The starting design is a nanobody modelled against the antirestriction protein ArdR of Marinobacter salsuginis, which it meets with all three CDR loops and part of its framework. Every structure and binding effect described here is predicted by computation, and none is measured.

Target: MTAPLNALSRKAFEFRSQRGLKGGVVLIYEGQAYGWKDGLRDAEHEKPGAIAVDENGMVFIAEGGSEYSGAKAWALHPQHMA

Starting design: QVQLQESGGGLVQAGGSLRLSCAASGSTSSIYTMGWYRQAPGKEREQVAGINRFGLEMYADSVKGRFTISRDNDTVYLQMNSLKPEDTAVYYCAAVAVLSVRPGDYYTYWGQGTQVTVSS

Modelled complex:
């Protein structure tokens, strides 16, 4: 078993540290951190496949919808299961 | 169900050290991340440190270099060095359990909190 989500969690904490961010979620798309929100909300503002990472390092993925209208919902990334 | 038992809080002078412990019991195989939050009077609860099942350690900027999280089986420890009055808070152990591969099937368990007071 690998730790496939650790790279995303680490990237999010680095993004927070460089910017002094607390709480909320760091947004990552195609491996690049691009933003931050004060909570896990507004999936339609993000493309399907966008990643959100909270302060616990839990990783969420934007599912459904389209890149033109945005995703439908945030879901816990399935790779949390071992 | 997961139960969390915290210990190690107390009163200490600035510059001193404390070690917090949090033992998880019950259905602990589902725990993905354990860690610590703190809440000072009149402030929002904030994350302090966490560690996931793969050993990734996570720290708030305000404690980096001073606090160290570690895990031994289902017990996590927070070694707090070079304590400052600003570290005064109730410290809560938290454990995030993942119950299935279905979206949203995760839950956070909280301890009751332990008071840490740092005098100047």
């Amino acid at each position: 078993m690998t730790a496939p989500l650790n790279a995303l969690s680490r990237k999010a904490f680095e993004f927070r540290s460089q910017r002094g961010l607390k709480g909320g979620v760091v947004l990552i798309y195609e491996g690049q951190a691009y933003g931050w929100k004060d909570g896990l909300r507004d999936a339609e503002h993000e493309k399907p496949g966008a990643i959100a990472v909270d302060e616990n390092g839990m990783v969420f993925i934007a599912e459904g919808g389209s890149e033109y209208s945005g995703a439908k919902a945030w879901a816990l990334h399935p790779q949390h299961m071992a | 169900q997961v139960q969390l038992q915290e210990s190690g809080g107390g009163l200490v002078q600035a510059g001193g050290s404390l070690r917090l412990s949090c033992a998880a019991s019950g259905s602990t195989s589902s725990i993905y991340t354990m860690g610590w939050y703190r809440q000072a009077p009149g402030k929002e609860r904030e994350q302090v440190a966490g560690i996931n099942r793969f050993g990734l350690e996570m720290y708030a900027d305000s404690v980096k270099g001073r606090f160290t999280i570690s895990r031994d089986n289902d017990t996590v420890y927070l070694q707090m060095n070079s304590l400052k009055p600003e570290d005064t808070a109730v410290y809560y152990c938290a454990a995030v359990a993942v119950l299935s591969v279905r979206p949203g099937d995760y839950y956070t368990y909280w301890g009751q909190g332990t008071q840490v007071t740092v005098s100047s």

Numbering is sequential along each chain, without an antibody scheme. Binder residues are spelled out, and target residues take three-letter names. CDR2 lies against the target's N-terminal region, around Asn6. The framework reaches Ser17, Lys22, Glu55 and Asn56, while CDR1 and CDR3 cover a largely nonpolar patch including Met58, Phe60 and Leu76. Each design is made from the best so far, called the parent.

## Design 1

Threonine 33, which grazes Asn56 and Met58, goes to tyrosine, and glycine 104, with no lasting contact, to lysine. Predicted recognition of the target improves, and this becomes the parent. The tyrosine rests against Asn56 and hydrogen-bonds to it, while the lysine finds no partner. The new contact may help, but neither substitution is tested alone.

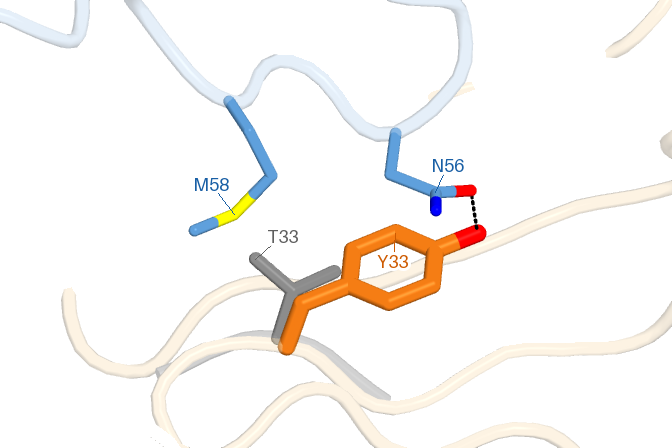
Threonine 33 (old, gray) to tyrosine (new, orange), beside target Asn56 and Met58 (blue). Here and below, any dashes link polar atoms that lie close in one sampled model; some don't hold up in repeat predictions, and the text doesn't count them.

## Design 2

Leucine 56, against Asn6, goes to aspartate, and valine 98, against Leu76, His80 and Met81, to isoleucine. The modelled interaction loses much of its strength, and no reliable pose emerges. A charge in place of packing, or an extra carbon in a close fit, could be responsible.

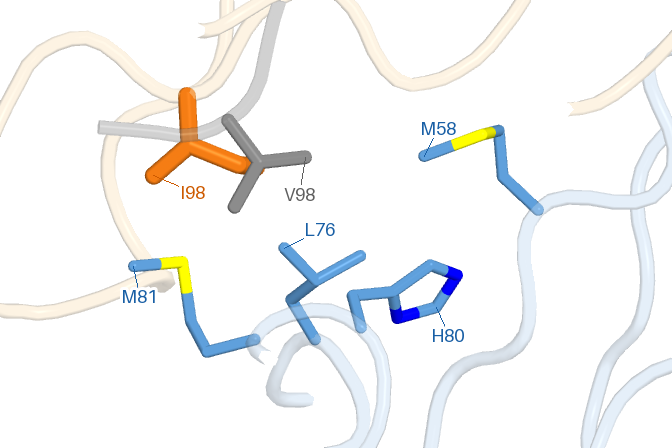
Valine 98 to isoleucine, overlaid on the parent's pose near target Leu76, His80 and Met81.

## Design 3

Leucine 56, against Asn6, again goes to aspartate. Two CDR3 residues without stable contacts also change, lysine 104 to alanine and aspartate 105 to glutamate. The binder's predicted hold is far weaker. Alanine gains nonpolar contacts and aspartate 56 still meets Asn6, but asparagine 52 loses its hydrogen bond there, suggesting that the charge disturbs CDR2.

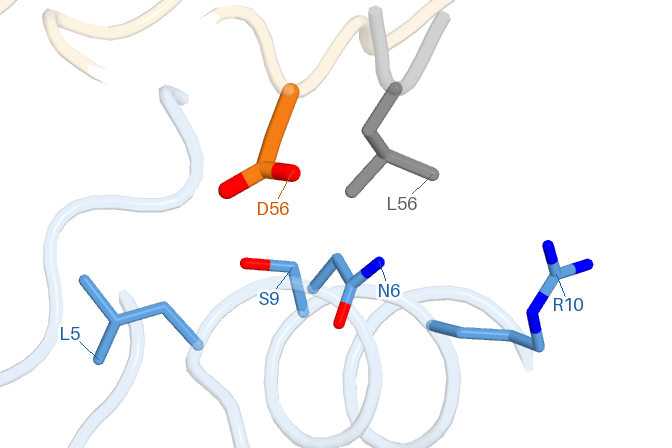
Leucine 56 to aspartate, beside target Asn6, Ser9 and Arg10.

## Design 4

Tyrosine 33, hydrogen-bonded to Asn56, goes to glutamate. Tyrosine 59 goes to isoleucine and serine 100 to valine, at positions that only brush Phe13 and Met81 respectively. Computed affinity falls steeply, and the binder's placement is uncertain. Glutamate may be costly to bury near Met58.

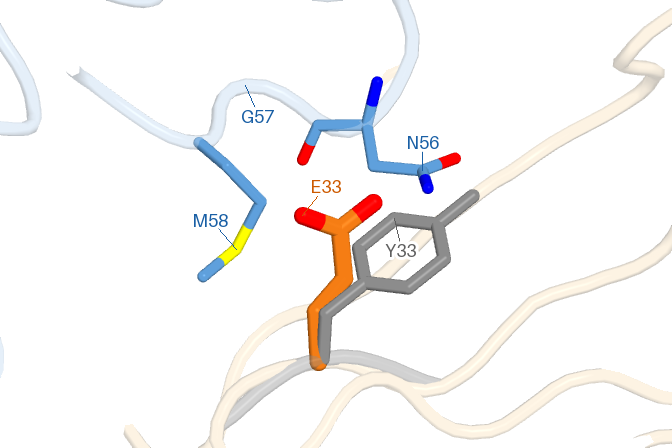
Tyrosine 33 to glutamate, overlaid on the parent's pose near target Asn56 and Met58.

## Design 5

Tyrosine 33, the partner of Asn56, goes to phenylalanine, and tyrosine 106, lying on Phe60 and Leu76, to arginine. The predicted effect on binding is strongly unfavorable, with no dependable pose. A charged side chain probably replaces the ring poorly on that hydrophobic surface.

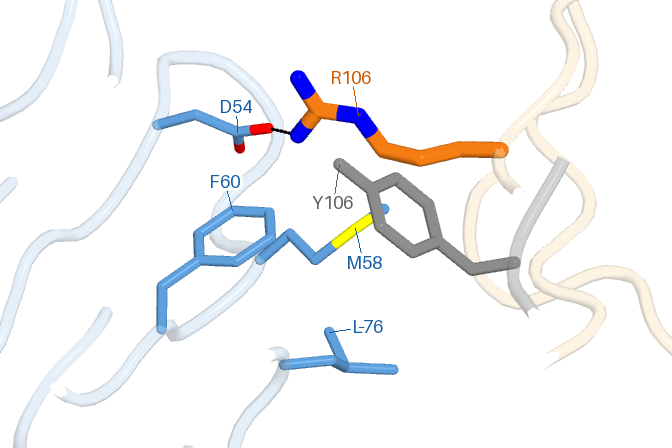
Tyrosine 106 to arginine, beside target Met58, Phe60 and Leu76.

## Design 6

Tyrosine 33, at Asn56, goes to leucine, and leucine 56, at Asn6, to proline. The pair seems to diminish predicted affinity greatly, leaving the pose unresolved. Proline restricts the backbone and may distort CDR2.

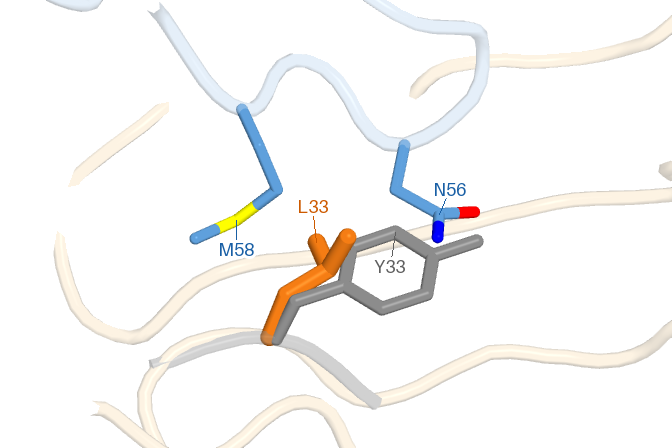
Tyrosine 33 to leucine, overlaid on the parent's pose near target Asn56 and Met58.

## Design 7

Tyrosine 32, against Met58 and His80, goes to phenylalanine, and valine 98, against Leu76, His80 and Met81, to isoleucine. Modelled recognition is far poorer, with no trustworthy pose. Isoleucine 98 is shared with design 2, which suggests crowding, although the missing hydroxyl may also matter.

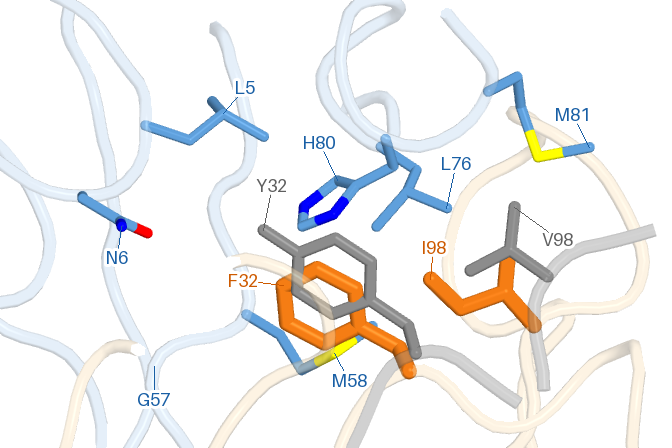
Valine 98 to isoleucine and tyrosine 32 to phenylalanine, beside target Met58, Leu76 and His80.

## Design 8

Tyrosine 33, at Asn56, goes to arginine; arginine 53, skimming His80 and Ala82, to tryptophan; and leucine 56, at Asn6, to glutamate. The computed interaction weakens sharply, and no clear arrangement appears. Two packing residues become charged, a plausible cost alongside the added bulk.

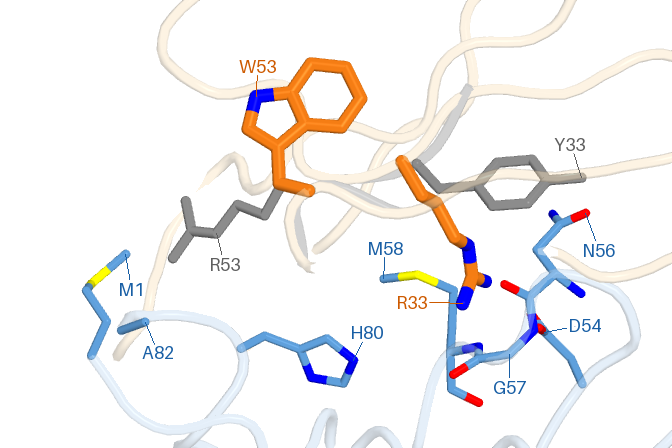
Tyrosine 33 to arginine and arginine 53 to tryptophan, overlaid on the parent's pose near target Asn56, His80 and Ala82.

## Design 9

Tyrosine 33, at Asn56, goes to arginine; valine 98, against Leu76, His80 and Met81, to proline; and serine 100, grazing Met81, to asparagine. The expected hold is much weaker and the pose uncertain. Proline may reshape CDR3, or arginine may fit poorly beside Met58.

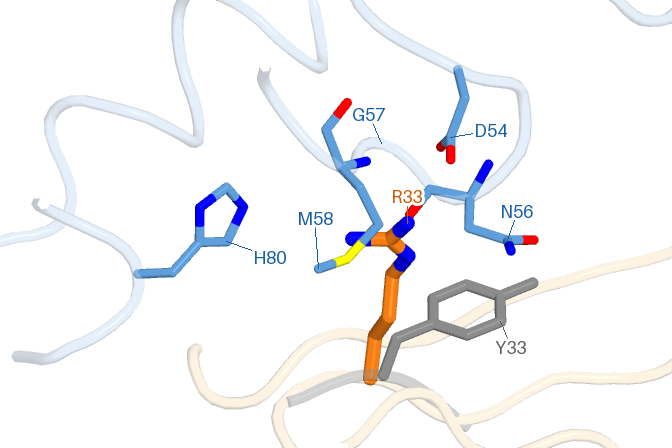
Tyrosine 33 to arginine, overlaid on the parent's pose near target Asp54, Asn56 and Met58.

## Design 10

Tyrosine 33, hydrogen-bonded to Asn56, goes to valine, and lysine 104, still without a partner, to alanine. Predicted affinity rises, and both substitutions carry forward. Valine only brushes Asn56 and Met58, so the tyrosine's hydrogen bond appears dispensable. Alanine settles against Phe60, Ala75 and Leu76, and arginine 102 forms a salt bridge with Glu63. A small side chain may let CDR3 lie closer. Design 3 shares these gains, which points to its acidic substitutions as the likelier liability.

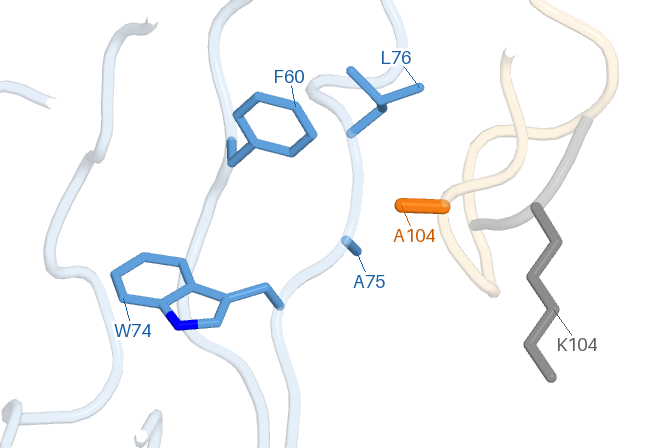
Lysine 104 to alanine, beside target Phe60, Ala75 and Leu76.

## Design 11

Phenylalanine 54, on Thr2, goes to tyrosine; leucine 56, on Asn6 and Arg10, to aspartate; and valine 96, on Met58, to threonine. The computed effect is highly unfavorable, without a credible pose. Making the two aliphatic contacts polar is a likely cause.

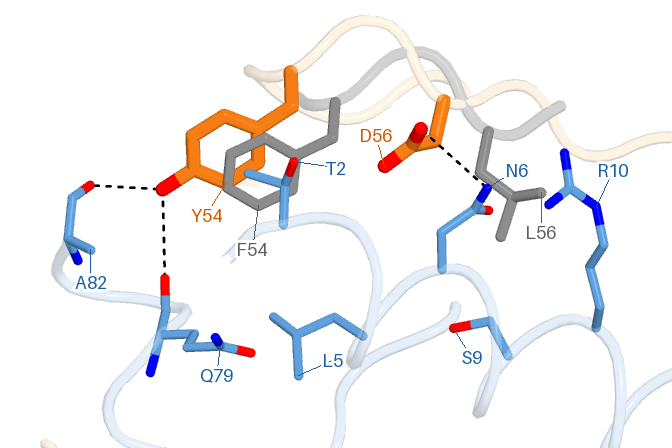
Phenylalanine 54 to tyrosine and leucine 56 to aspartate, beside target Thr2, Asn6 and Arg10.

## Design 12

Asparagine 52, hydrogen-bonded to Asn6, and alanine 104, against Phe60, Ala75 and Leu76, both go to phenylalanine. This appears to diminish modelled affinity severely, and the binder finds no definite position. One ring cannot make the hydrogen bond, and the other may be too large for alanine's place.

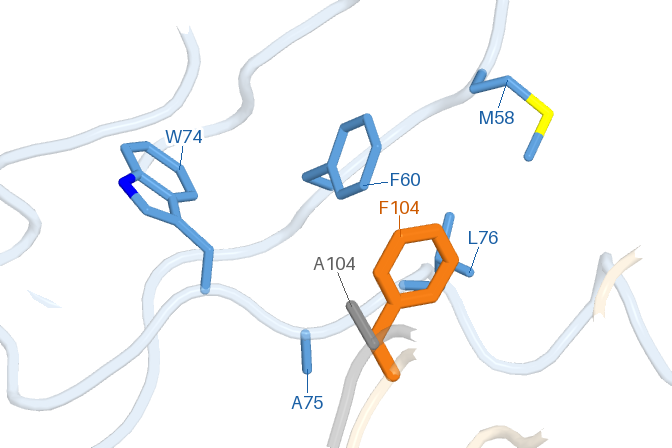
Alanine 104 to phenylalanine, overlaid on the parent's pose near target Phe60, Ala75 and Leu76.

## Design 13

Asparagine 52, bonded to Asn6, goes to isoleucine; leucine 56, on Asn6 and Arg10, to arginine; and serine 100, grazing Leu76 and Met81, to asparagine. Predicted recognition is far poorer. The binder adopts a different pose, with isoleucine on Phe60 and arginine on Gly39 and Leu40, suggesting that the original CDR2 contacts help set its orientation.

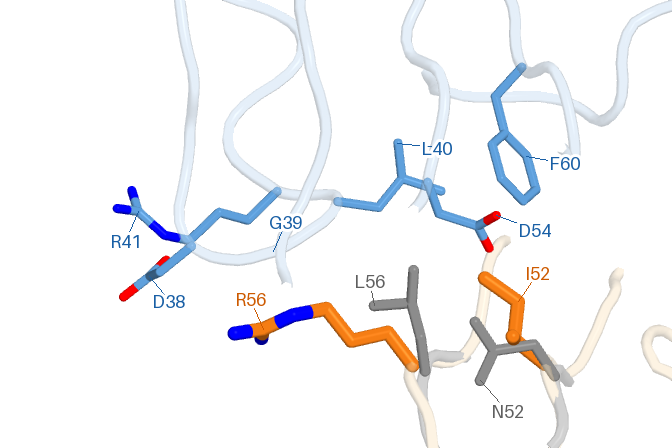
Leucine 56 to arginine and asparagine 52 to isoleucine, with the parent overlaid on the new pose near target Gly39, Leu40 and Phe60.

## Design 14

Tyrosine 32, against Leu5, Met58 and His80, goes to arginine; phenylalanine 54, on Thr2, to tyrosine; and valine 96, on Met58, to isoleucine. The modelled interaction gains strength, making this the parent.

Arginine 32 keeps the Met58 contact and hydrogen-bonds to the His80 backbone. Tyrosine 54 rests on Ala3, and isoleucine 96 spans Asn56 and Met58. Arginine 53 gains a bond to the Gln79 backbone, although some packing against Arg10, His80 and Met81 is lost. Arginines may suit the exposed carbonyls at this helix end, and isoleucine may fill space better, but the contributions cannot be separated.

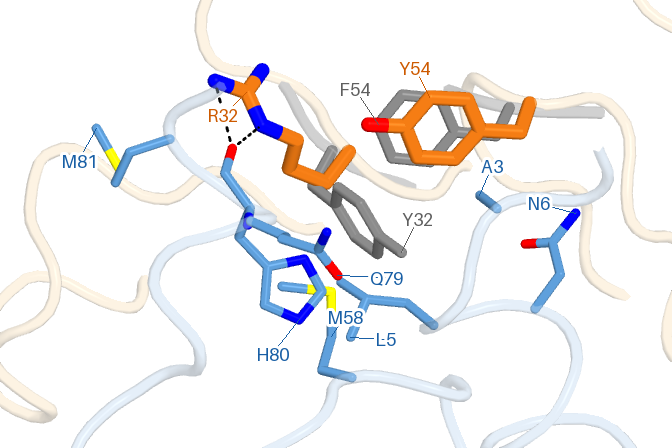
Tyrosine 32 to arginine and phenylalanine 54 to tyrosine, beside target Ala3, Met58 and His80.

## Design 15

Valine 101, which touches Leu76 and pairs with its backbone, goes to aspartate. Tyrosine 106, now hydrogen-bonded to Asp54 and Asn56 while covering Met58, Phe60 and Leu76, goes to arginine. The predicted hold is far weaker. Aspartate preserves the backbone bond, but arginine retains only Phe60, so losing the tyrosine's network probably matters.

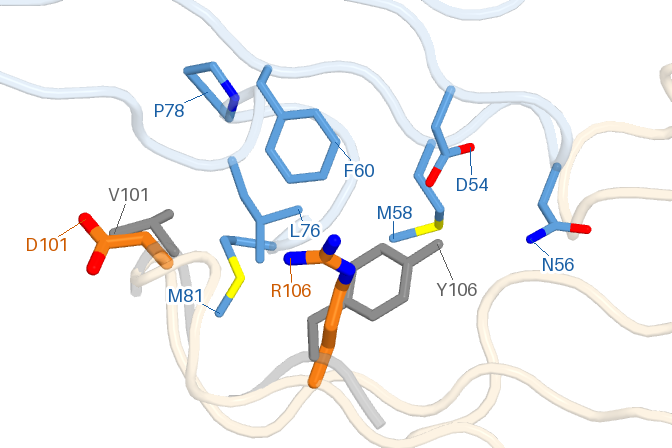
Tyrosine 106 to arginine and valine 101 to aspartate, beside target Asp54, Phe60 and Leu76.

## Design 16

Tyrosine 59, brushing Phe13, goes to asparagine, and tyrosine 106, within that same network, to tryptophan. Expected affinity falls sharply, with no settled pose. Tryptophan is aromatic but larger and lacks the hydroxyl, so it may be unable to satisfy Asp54 and Asn56.

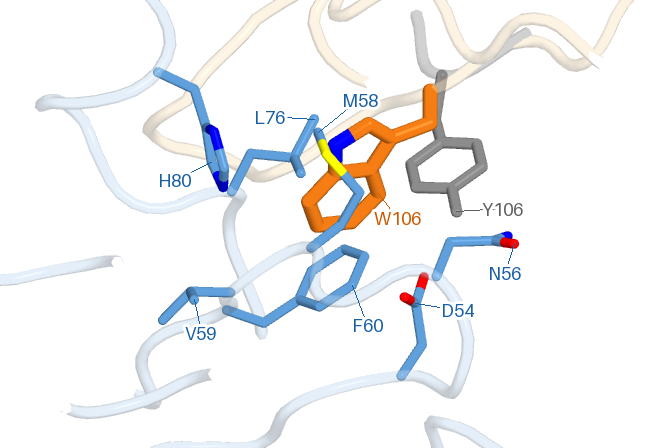
Tyrosine 106 to tryptophan, overlaid on the parent's pose near target Asp54, Asn56 and Phe60.

## Design 17

Tyrosine 54, on Ala3, goes to histidine; valine 98, on Leu76, to threonine; and proline 103, on Ala75, to valine. The predicted effect is strongly unfavorable. Histidine meets Thr2 and threonine stays on Leu76, but valine 103 leaves Ala75, and framework contacts with Lys22 and Glu55 disappear. Despite gains elsewhere in CDR3, the binder may sit less evenly.

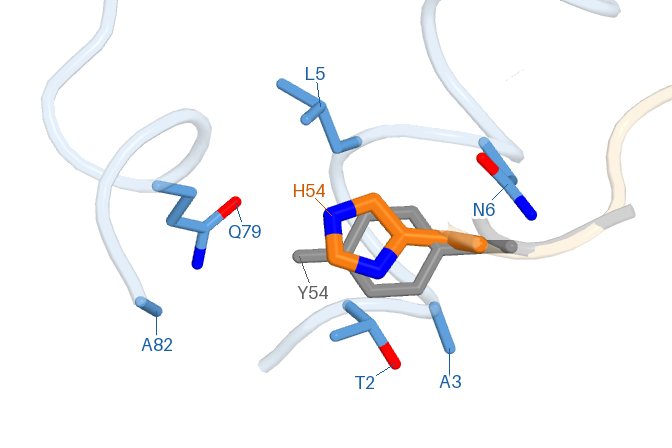
Tyrosine 54 to histidine, beside target Thr2, Ala3 and Asn6.

## Design 18

Arginine 32, on Met58 and bonded to the His80 backbone, goes to methionine, and serine 100, grazing Leu76 and Met81, to isoleucine. Together they seem to diminish computed affinity greatly. Methionine touches Met58 and His80 without the hydrogen bond, and isoleucine makes no lasting contact. Links to Gln79 and Lys22 also vanish, suggesting that packing does not compensate for these polar interactions.

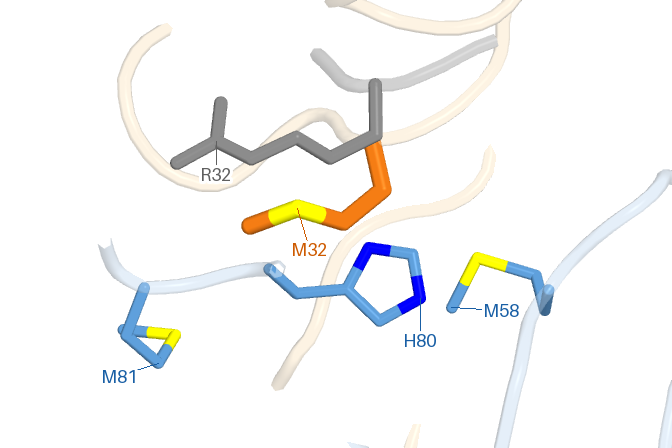
Arginine 32 to methionine, beside target Met58, His80 and Met81.

## Design 19

Isoleucine 96, against Asn56 and Met58, goes to leucine, and serine 100, skimming Leu76 and Met81, to glycine. Modelled recognition is much poorer. Leucine keeps only Asn56, valine 33 loses Met58, and tyrosine 106 loses its bond to Asn56. Altered branching may disturb this cluster, while glycine may loosen the loop.

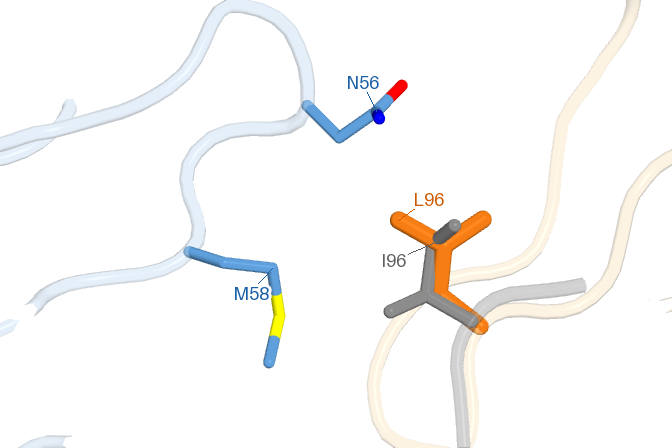
Isoleucine 96 to leucine, beside target Asn56 and Met58.

## What the target favors

Design 14 is the best overall, with predicted binding far better than the start. It carries arginine 32, valine 33, tyrosine 54, isoleucine 96 and alanine 104.

Final design: QVQLQESGGGLVQAGGSLRLSCAASGSTSSIRVMGWYRQAPGKEREQVAGINRYGLEMYADSVKGRFTISRDNDTVYLQMNSLKPEDTAVYYCAAIAVLSVRPADYYTYWGQGTQVTVSS

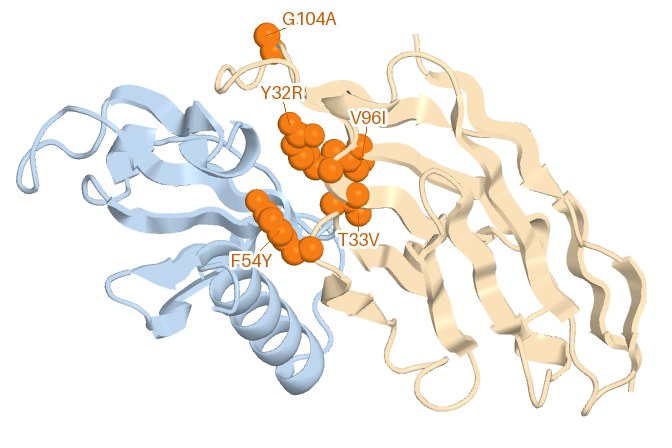
The final complex, with the target pale blue, the binder pale orange and side chains that differ from the start as orange spheres.

Because substitutions always come in groups, individual preferences are inferences. The predictions favor closely fitted nonpolar side chains over Met58, Phe60 and Leu76: valines 33, 98 and 101, isoleucine 96, and the ring of tyrosine 106, whose hydroxyl can also serve Asp54 and Asn56. Nearby, they favor a small residue at binder position 104.

Around this core, they favor arginines 32 and 53 at the target's C-terminal backbone, asparagine 52 and leucine 56 at Asn6, and intact framework bonds to Ser17, Lys22, Glu55 and Asn56. They disfavor charge at binder positions 33 and 56, proline at 56 or 98, and replacing valine 98 or tyrosine 106 even with a close relative.